Q: The target is a bacterial 4Fe-4S dicluster domain-containing protein.

Target sequence: MRKVLIAKYMSRCMGCMSCMFACARRVRKSLSVAKSAIRIKTKGGYSSGNMVADHCLGCEEPPCIPFCPEGALVKRKNGGIILKPDLCNGCKKCIEGCPVRAIFWDEEKKLPIFCIHCGNCVEFCPHKCLEIGEI

Starting minibinder: QSYHEIYKEFFKKFKEHYLEGGDLKDFVKYFAKEMGMEDDEEFLEVMEKFFKEVFELFKEDDFEFFFLN

Modelled complex:
């Protein structure tokens, strides 16, 4: 059983970016969306209503783990991955290991950024596009 | 102009407004109007919580005040 972030109702998304800022605040104490583990993108322009949320899917068997030569990525109990930052050498190889390209990079700290399924972004979506679900 | 640049302007204005003793709800109404969401009660409620959290970050010594690209 996995307990992970699900972008179930993205047709409701208006592109306000509140979820991205909520994530950056929680995980990096930052107002920079470059520090967010969830990225909102559009397929047809901002006003089109075709929004996509890029975030770690919480894979049961994470394909990104073997891409880390230092063993800094380990399985999260409820799906996905956890970083051991002391082991990270900054090589960025994990980014190439994600089939949905949901591992981002913190250029300041030289560490990967990915969703840890904490649910903070859910609390900051005014149109309830996101949820923590069990799958 | 990207949405990122738009938010940089709003965070700067928010800092000035709140440091001058301005009311939080007044800023949220202004923000919602500029976003075209002044009639969206759910948006107003969430953004009030949003800007309360932003204000708390302004108090922290290690807080980064502006976006990094």

All structures and binding outcomes here are computed predictions, untested by experiment.

What does Y7H do?

A: It is expected to reduce affinity sharply. Tyr7, in the binder's first helix, lies against the target's Cys16 and Phe21 and hydrogen-bonds to the Cys16 backbone. With histidine, the binder cannot be placed reliably. The shorter side chain probably cannot serve both roles.

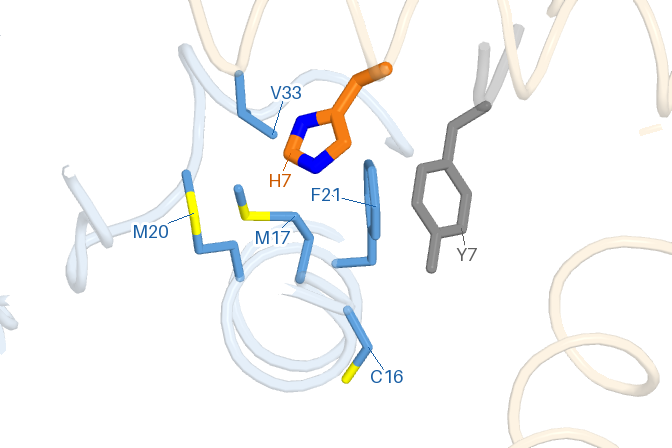
Y7H near the target's Cys16, Met17 and Phe21, with the old side chain gray, the new one orange and target residues blue. Throughout, dashed lines are the polar contacts of just the one model drawn; the text follows the consensus of the predictions, so the two can differ.

Q: And Y7L?

A: Predicted binding is again greatly reduced, with no dependable placement. Leucine is hydrophobic but lacks tyrosine's ring and hydroxyl, which suggests that nonpolar bulk is not enough here.

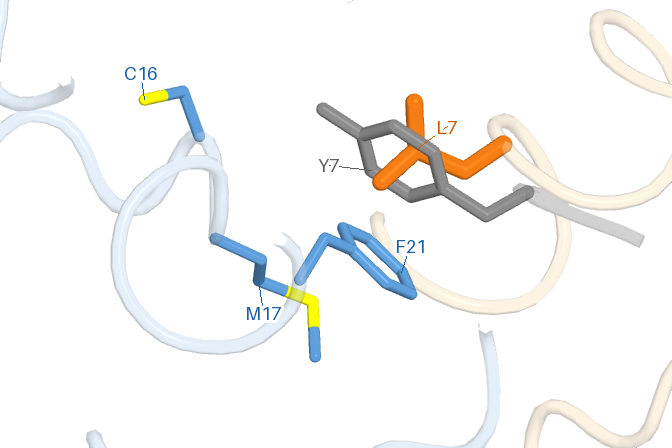
Y7L beside the target's Cys16, Met17 and Phe21.

Q: What about Y7K/E42L/F50G?

A: This variant is expected to reduce affinity, and its position is uncertain. Besides losing Tyr7, it removes Phe50 of helix 3, which covers the target's Ser18, Phe21, Arg25 and Phe124. The binder's Glu42 only grazes the target. No edit can be blamed individually.

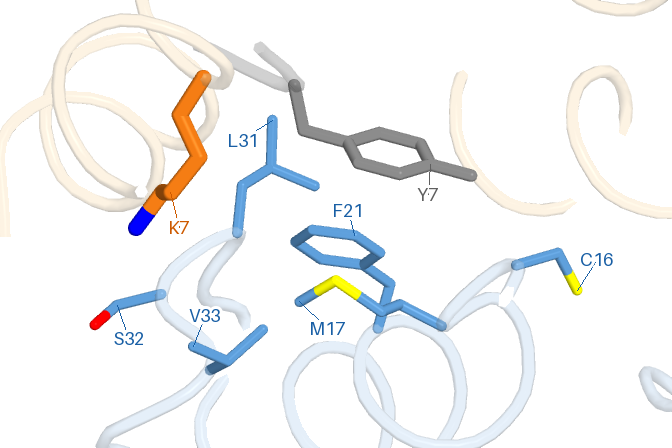
Y7K, overlaid on the earlier pose, near the target's Cys16, Met17 and Phe21.

Q: How does E42P/L57K fare?

A: Predicted binding is reduced. Pro42 meets the target's Pro126, but Lys57 loses the contacts leucine makes with the target's Arg25 and Lys29, possibly through repulsion between positive charges. The binder shifts, bringing its Phe58 against the target's Lys29 and Leu31.

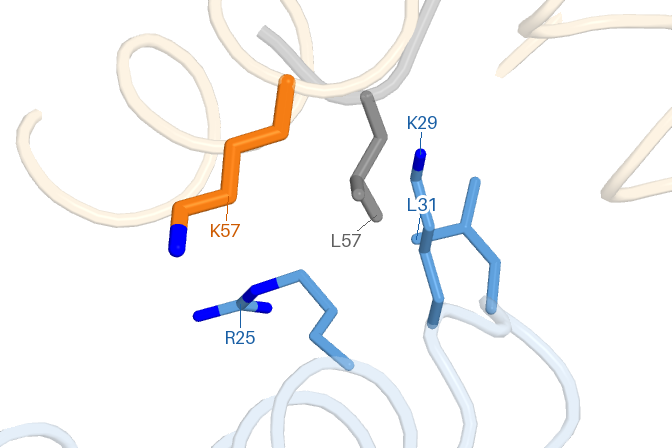
L57K near the target's Arg25, Lys29 and Leu31.

Q: And V46R/F50Y/L57D?

A: A large reduction in affinity is expected, and no trustworthy arrangement emerges. The binder's Val46 normally rests on the target's Phe124 and Pro126, where a long, charged arginine may fit poorly. The other helix 3 edits also add polarity, so the cause remains open.

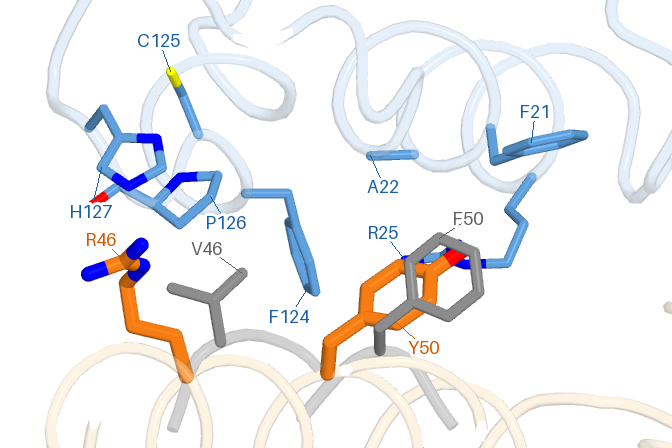
F50Y and V46R, overlaid on the earlier pose, near the target's Phe21, Arg25, Phe124 and Pro126.

Q: What happens with F63L?

A: Predicted binding is essentially unchanged. Phe63 in helix 4 touches the target's Leu31, while leucine keeps no consistent contact. The binder's Tyr3 picks up the target's Cys16. The ring at 63 appears dispensable, and the starting sequence remains the working design.

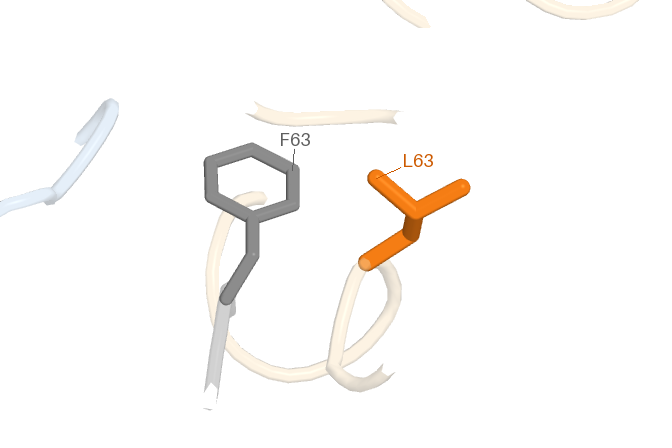
F63L, with the old binder overlaid on the new pose and no target residue near enough to draw.

Q: What about E42P by itself?

A: It is expected to enhance affinity greatly, and this becomes the working design. Glutamate only skims the target's Pro126, His127 and Lys128, whereas proline settles against Pro126 and may steady the start of helix 3. Farther along, the binder's Val54 and Phe58 gain the target's Arg25, and Phe58 replaces Leu57 against the target's Lys29. This points to L57K as the liability in the earlier pair.

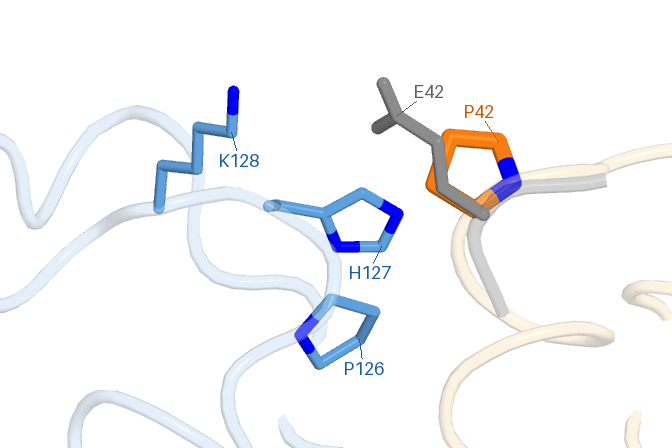
E42P beside the target's Pro126, His127 and Lys128.

Q: How does Y3A/F43H/L57G compare?

A: Predicted binding is strongly reduced, and the binder's location becomes unclear. Its Tyr3 contacts the target's Met17 and Tyr46, its Phe43 the target's Cys16 and Pro126, and its Leu57 the target's Arg25. Shrinking them together probably removes too much nonpolar surface.

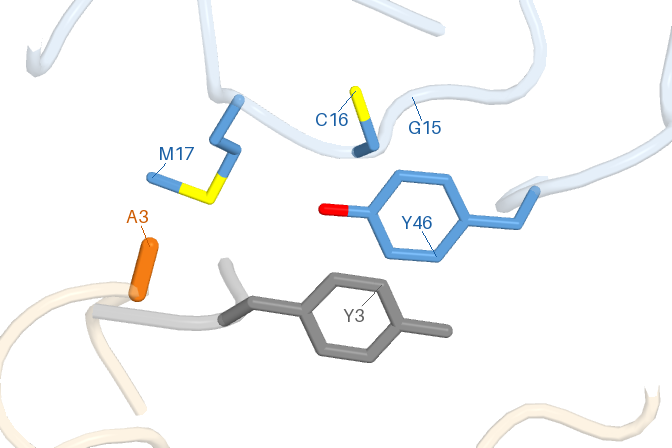
Y3A, overlaid on the earlier pose, near the target's Met17 and Tyr46.

Q: And F66Q?

A: That edit is expected to reduce affinity substantially. Phe66 in helix 4 lies against the target's Lys29 and Leu31, while its backbone hydrogen-bonds along Ser30 to Ser32. Glutamine keeps only the backbone bond to Ser32. The binder's Val54 and Phe58 also leave the target's Arg25, and new contacts elsewhere do not compensate. The ring likely holds this region against the target's loop.

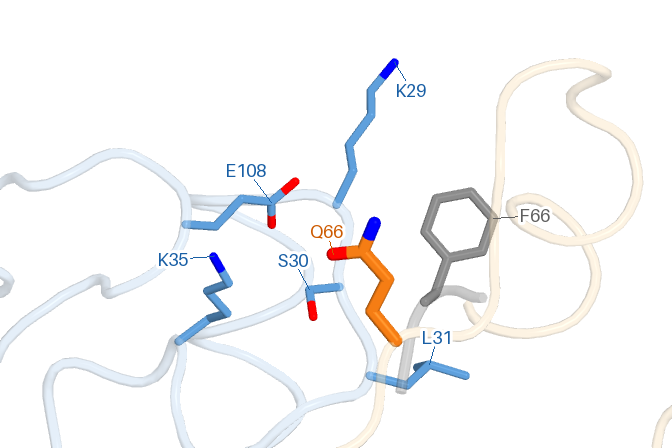
F66Q near the target's Lys29, Ser30 and Leu31.

Q: What about K49R/F66Q?

A: Here too, predicted binding is greatly reduced. Arg49 in helix 3 retains lysine's contact with the target's Phe124 and its hydrogen bond to the Glu123 backbone. Gln66, however, only brushes the target's Ser30, and the binder's Phe58 pulls away from the target's Arg25 and Lys29, as with F66Q alone.

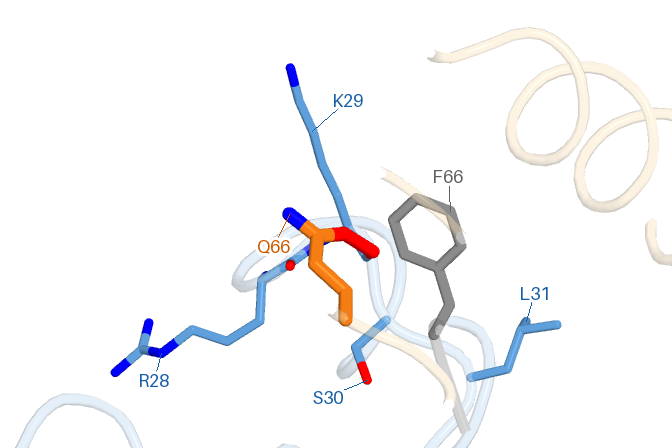
F66Q beside the target's Lys29, Ser30 and Leu31.

Q: And K49R alone?

A: It is expected to reduce affinity. Arginine still bonds to the target's Glu123 backbone but here loses Phe124. Despite gains elsewhere, the binder's Pro42 leaves the target's Pro126, and its Asp40 loses a hydrogen bond to the target's His127. The bulkier tip may unsettle nearby contacts, although the Phe124 contact survives in the preceding variant.

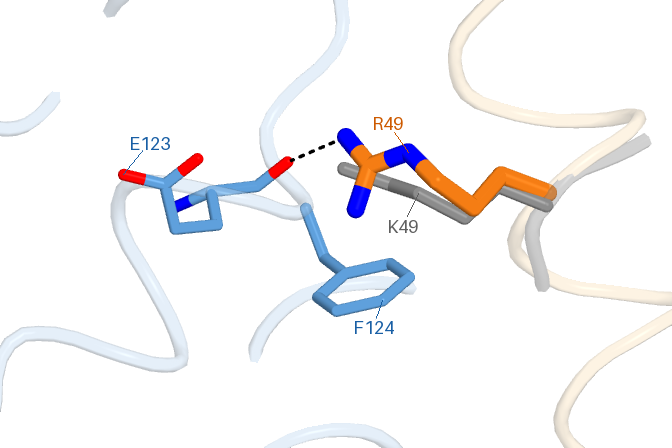
K49R beside the target's Glu123 and Phe124.

Q: What does Y3H/F50M/F63Y do?

A: Predicted binding is improved, making this the working design. His3 keeps the target's Met17 and trades contact with Tyr46 for a hydrogen bond to the Gly15 backbone. Met50 holds only the target's Phe124, and Tyr63 leaves the target's Leu31 and merely skims Lys29. The binder's Met35 and Met37 gain the target's Cys16. With contacts both lost and gained, no single edit earns the credit.

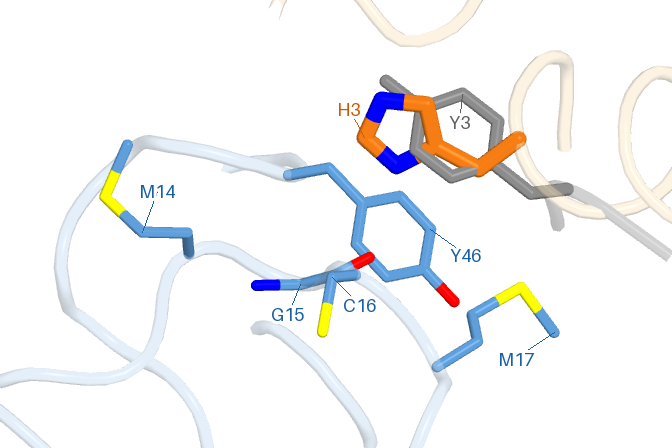
Y3H near the target's Gly15, Met17 and Tyr46.

Q: What about M35I/E60W?

A: The pair is expected to reduce affinity. Met35 in helix 2 reaches the target's Cys16, and Glu60, in a binder loop, forms a salt bridge with the target's Lys29. Neither replacement holds a lasting contact. Isoleucine may be too short and tryptophan has no charge, so either could contribute.

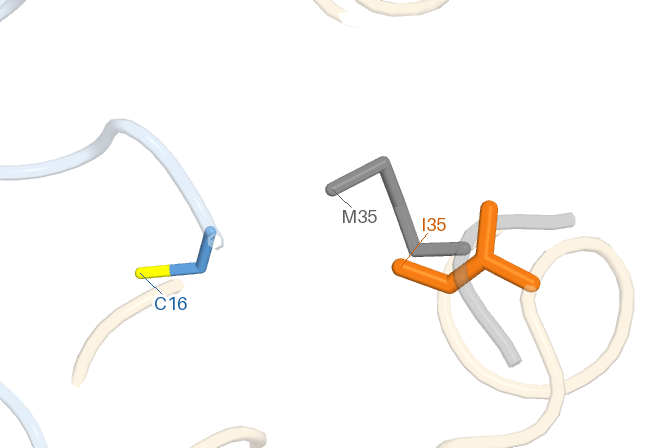
M35I near the target's Cys16.

Q: And H4E/L57D?

A: This pair is expected to enhance affinity and is carried forward. Glu4 in helix 1 keeps histidine's contacts with the target's Met17 and Val33, adds Phe21 and hydrogen-bonds to the Val33 backbone. Asp57 exchanges leucine's contacts with the target's Lys29 and Leu31 for a salt bridge to Arg25. The binder's His3 loses its bond to the target's Gly15, while its Tyr7 gains one to the target's Ser18 backbone. Either edit may help, and the result suggests aspartate was not the main problem in V46R/F50Y/L57D.

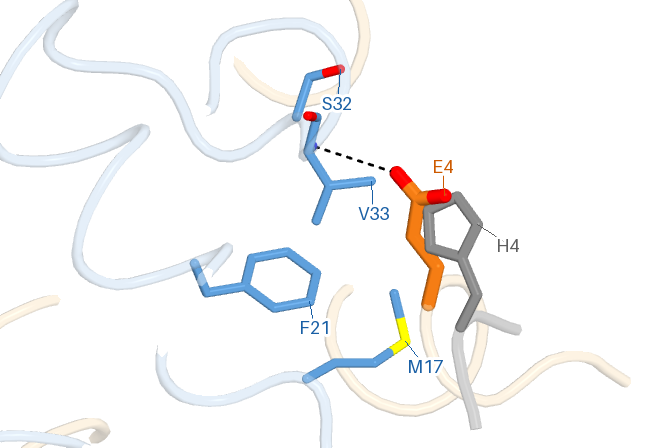
H4E beside the target's Met17, Phe21 and Val33.

Q: How does D40K/F43D fare?

A: Predicted binding is severely reduced. Asp40, in the loop before helix 3, hydrogen-bonds to the target's His127, whereas lysine turns toward Ser11, Arg12 and Met14. Asp43 keeps the target's Pro126 and forms a salt bridge with Lys128, but loses Cys16. The binder shifts and its Glu4 loses its nonpolar contacts, so the new polar bonds seem to come at the expense of the overall fit.

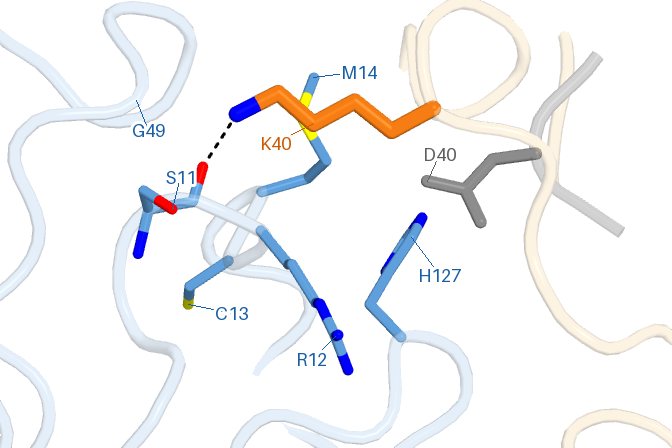
D40K, with the old binder overlaid on the new pose, near the target's Ser11, Arg12, Met14 and His127.

Q: What about K8L/F43W?

A: It is expected to reduce affinity. Position 8 in helix 1 hardly reaches the target with either side chain. Trp43 keeps the target's Cys16 and Pro126 and adds Met14, but the binder's Met37 loses Cys16, its His3 loses the target's Met17, and its Tyr7 loses the bond to the target's Ser18. The larger ring may crowd the site, though its effect is not isolated.

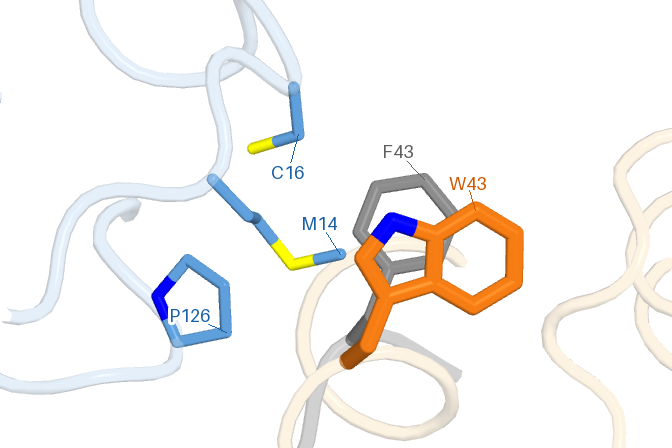
F43W beside the target's Met14, Cys16 and Pro126.

Q: Which design comes out best overall?

A: The one carrying Y3H/H4E/E42P/F50M/L57D/F63Y. Its predicted binding is greatly improved over the start, and its interface is modelled with confidence.

Final sequence: QSHEEIYKEFFKKFKEHYLEGGDLKDFVKYFAKEMGMEDDEPFLEVMEKMFKEVFEDFKEDDYEFFFLN

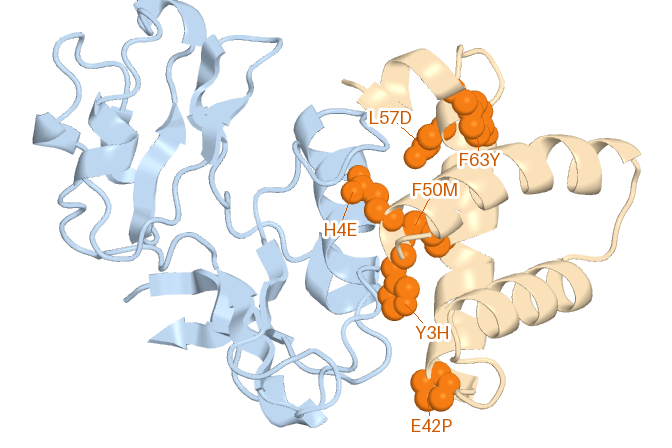
The whole final complex, with the target pale blue, the binder pale orange and side chains that differ from the start as orange spheres.

Q: What does this target want from a binder?

A: The predictions favor tyrosine at binder position 7, against the target's Cys16 and Phe21, and phenylalanine at 66, against its Lys29 and Leu31. Proline at 42, facing the target's Pro126, is the clearest single gain. Nonpolar side chains at binder positions 43, 46 and 50 cover the target's Cys16, Phe21, Phe124 and Pro126, while those at 11, 54, 58 and 67 surround its Leu31.

Around this core, the predictions favor acidic binder residues at 53 and 57 for the target's Arg25, Asp40 for its His127, Glu4 for its Val33 backbone and Lys49 for its Glu123. Support for most of these comes from contacts or combined edits. Binder position 63 appears tolerant.

They argue against replacing the binder's Tyr7 or Phe66, and against lysine at 57 or arginine at 49. More tentatively, they disfavor charges at 43 and 46 and an oversized ring at 43.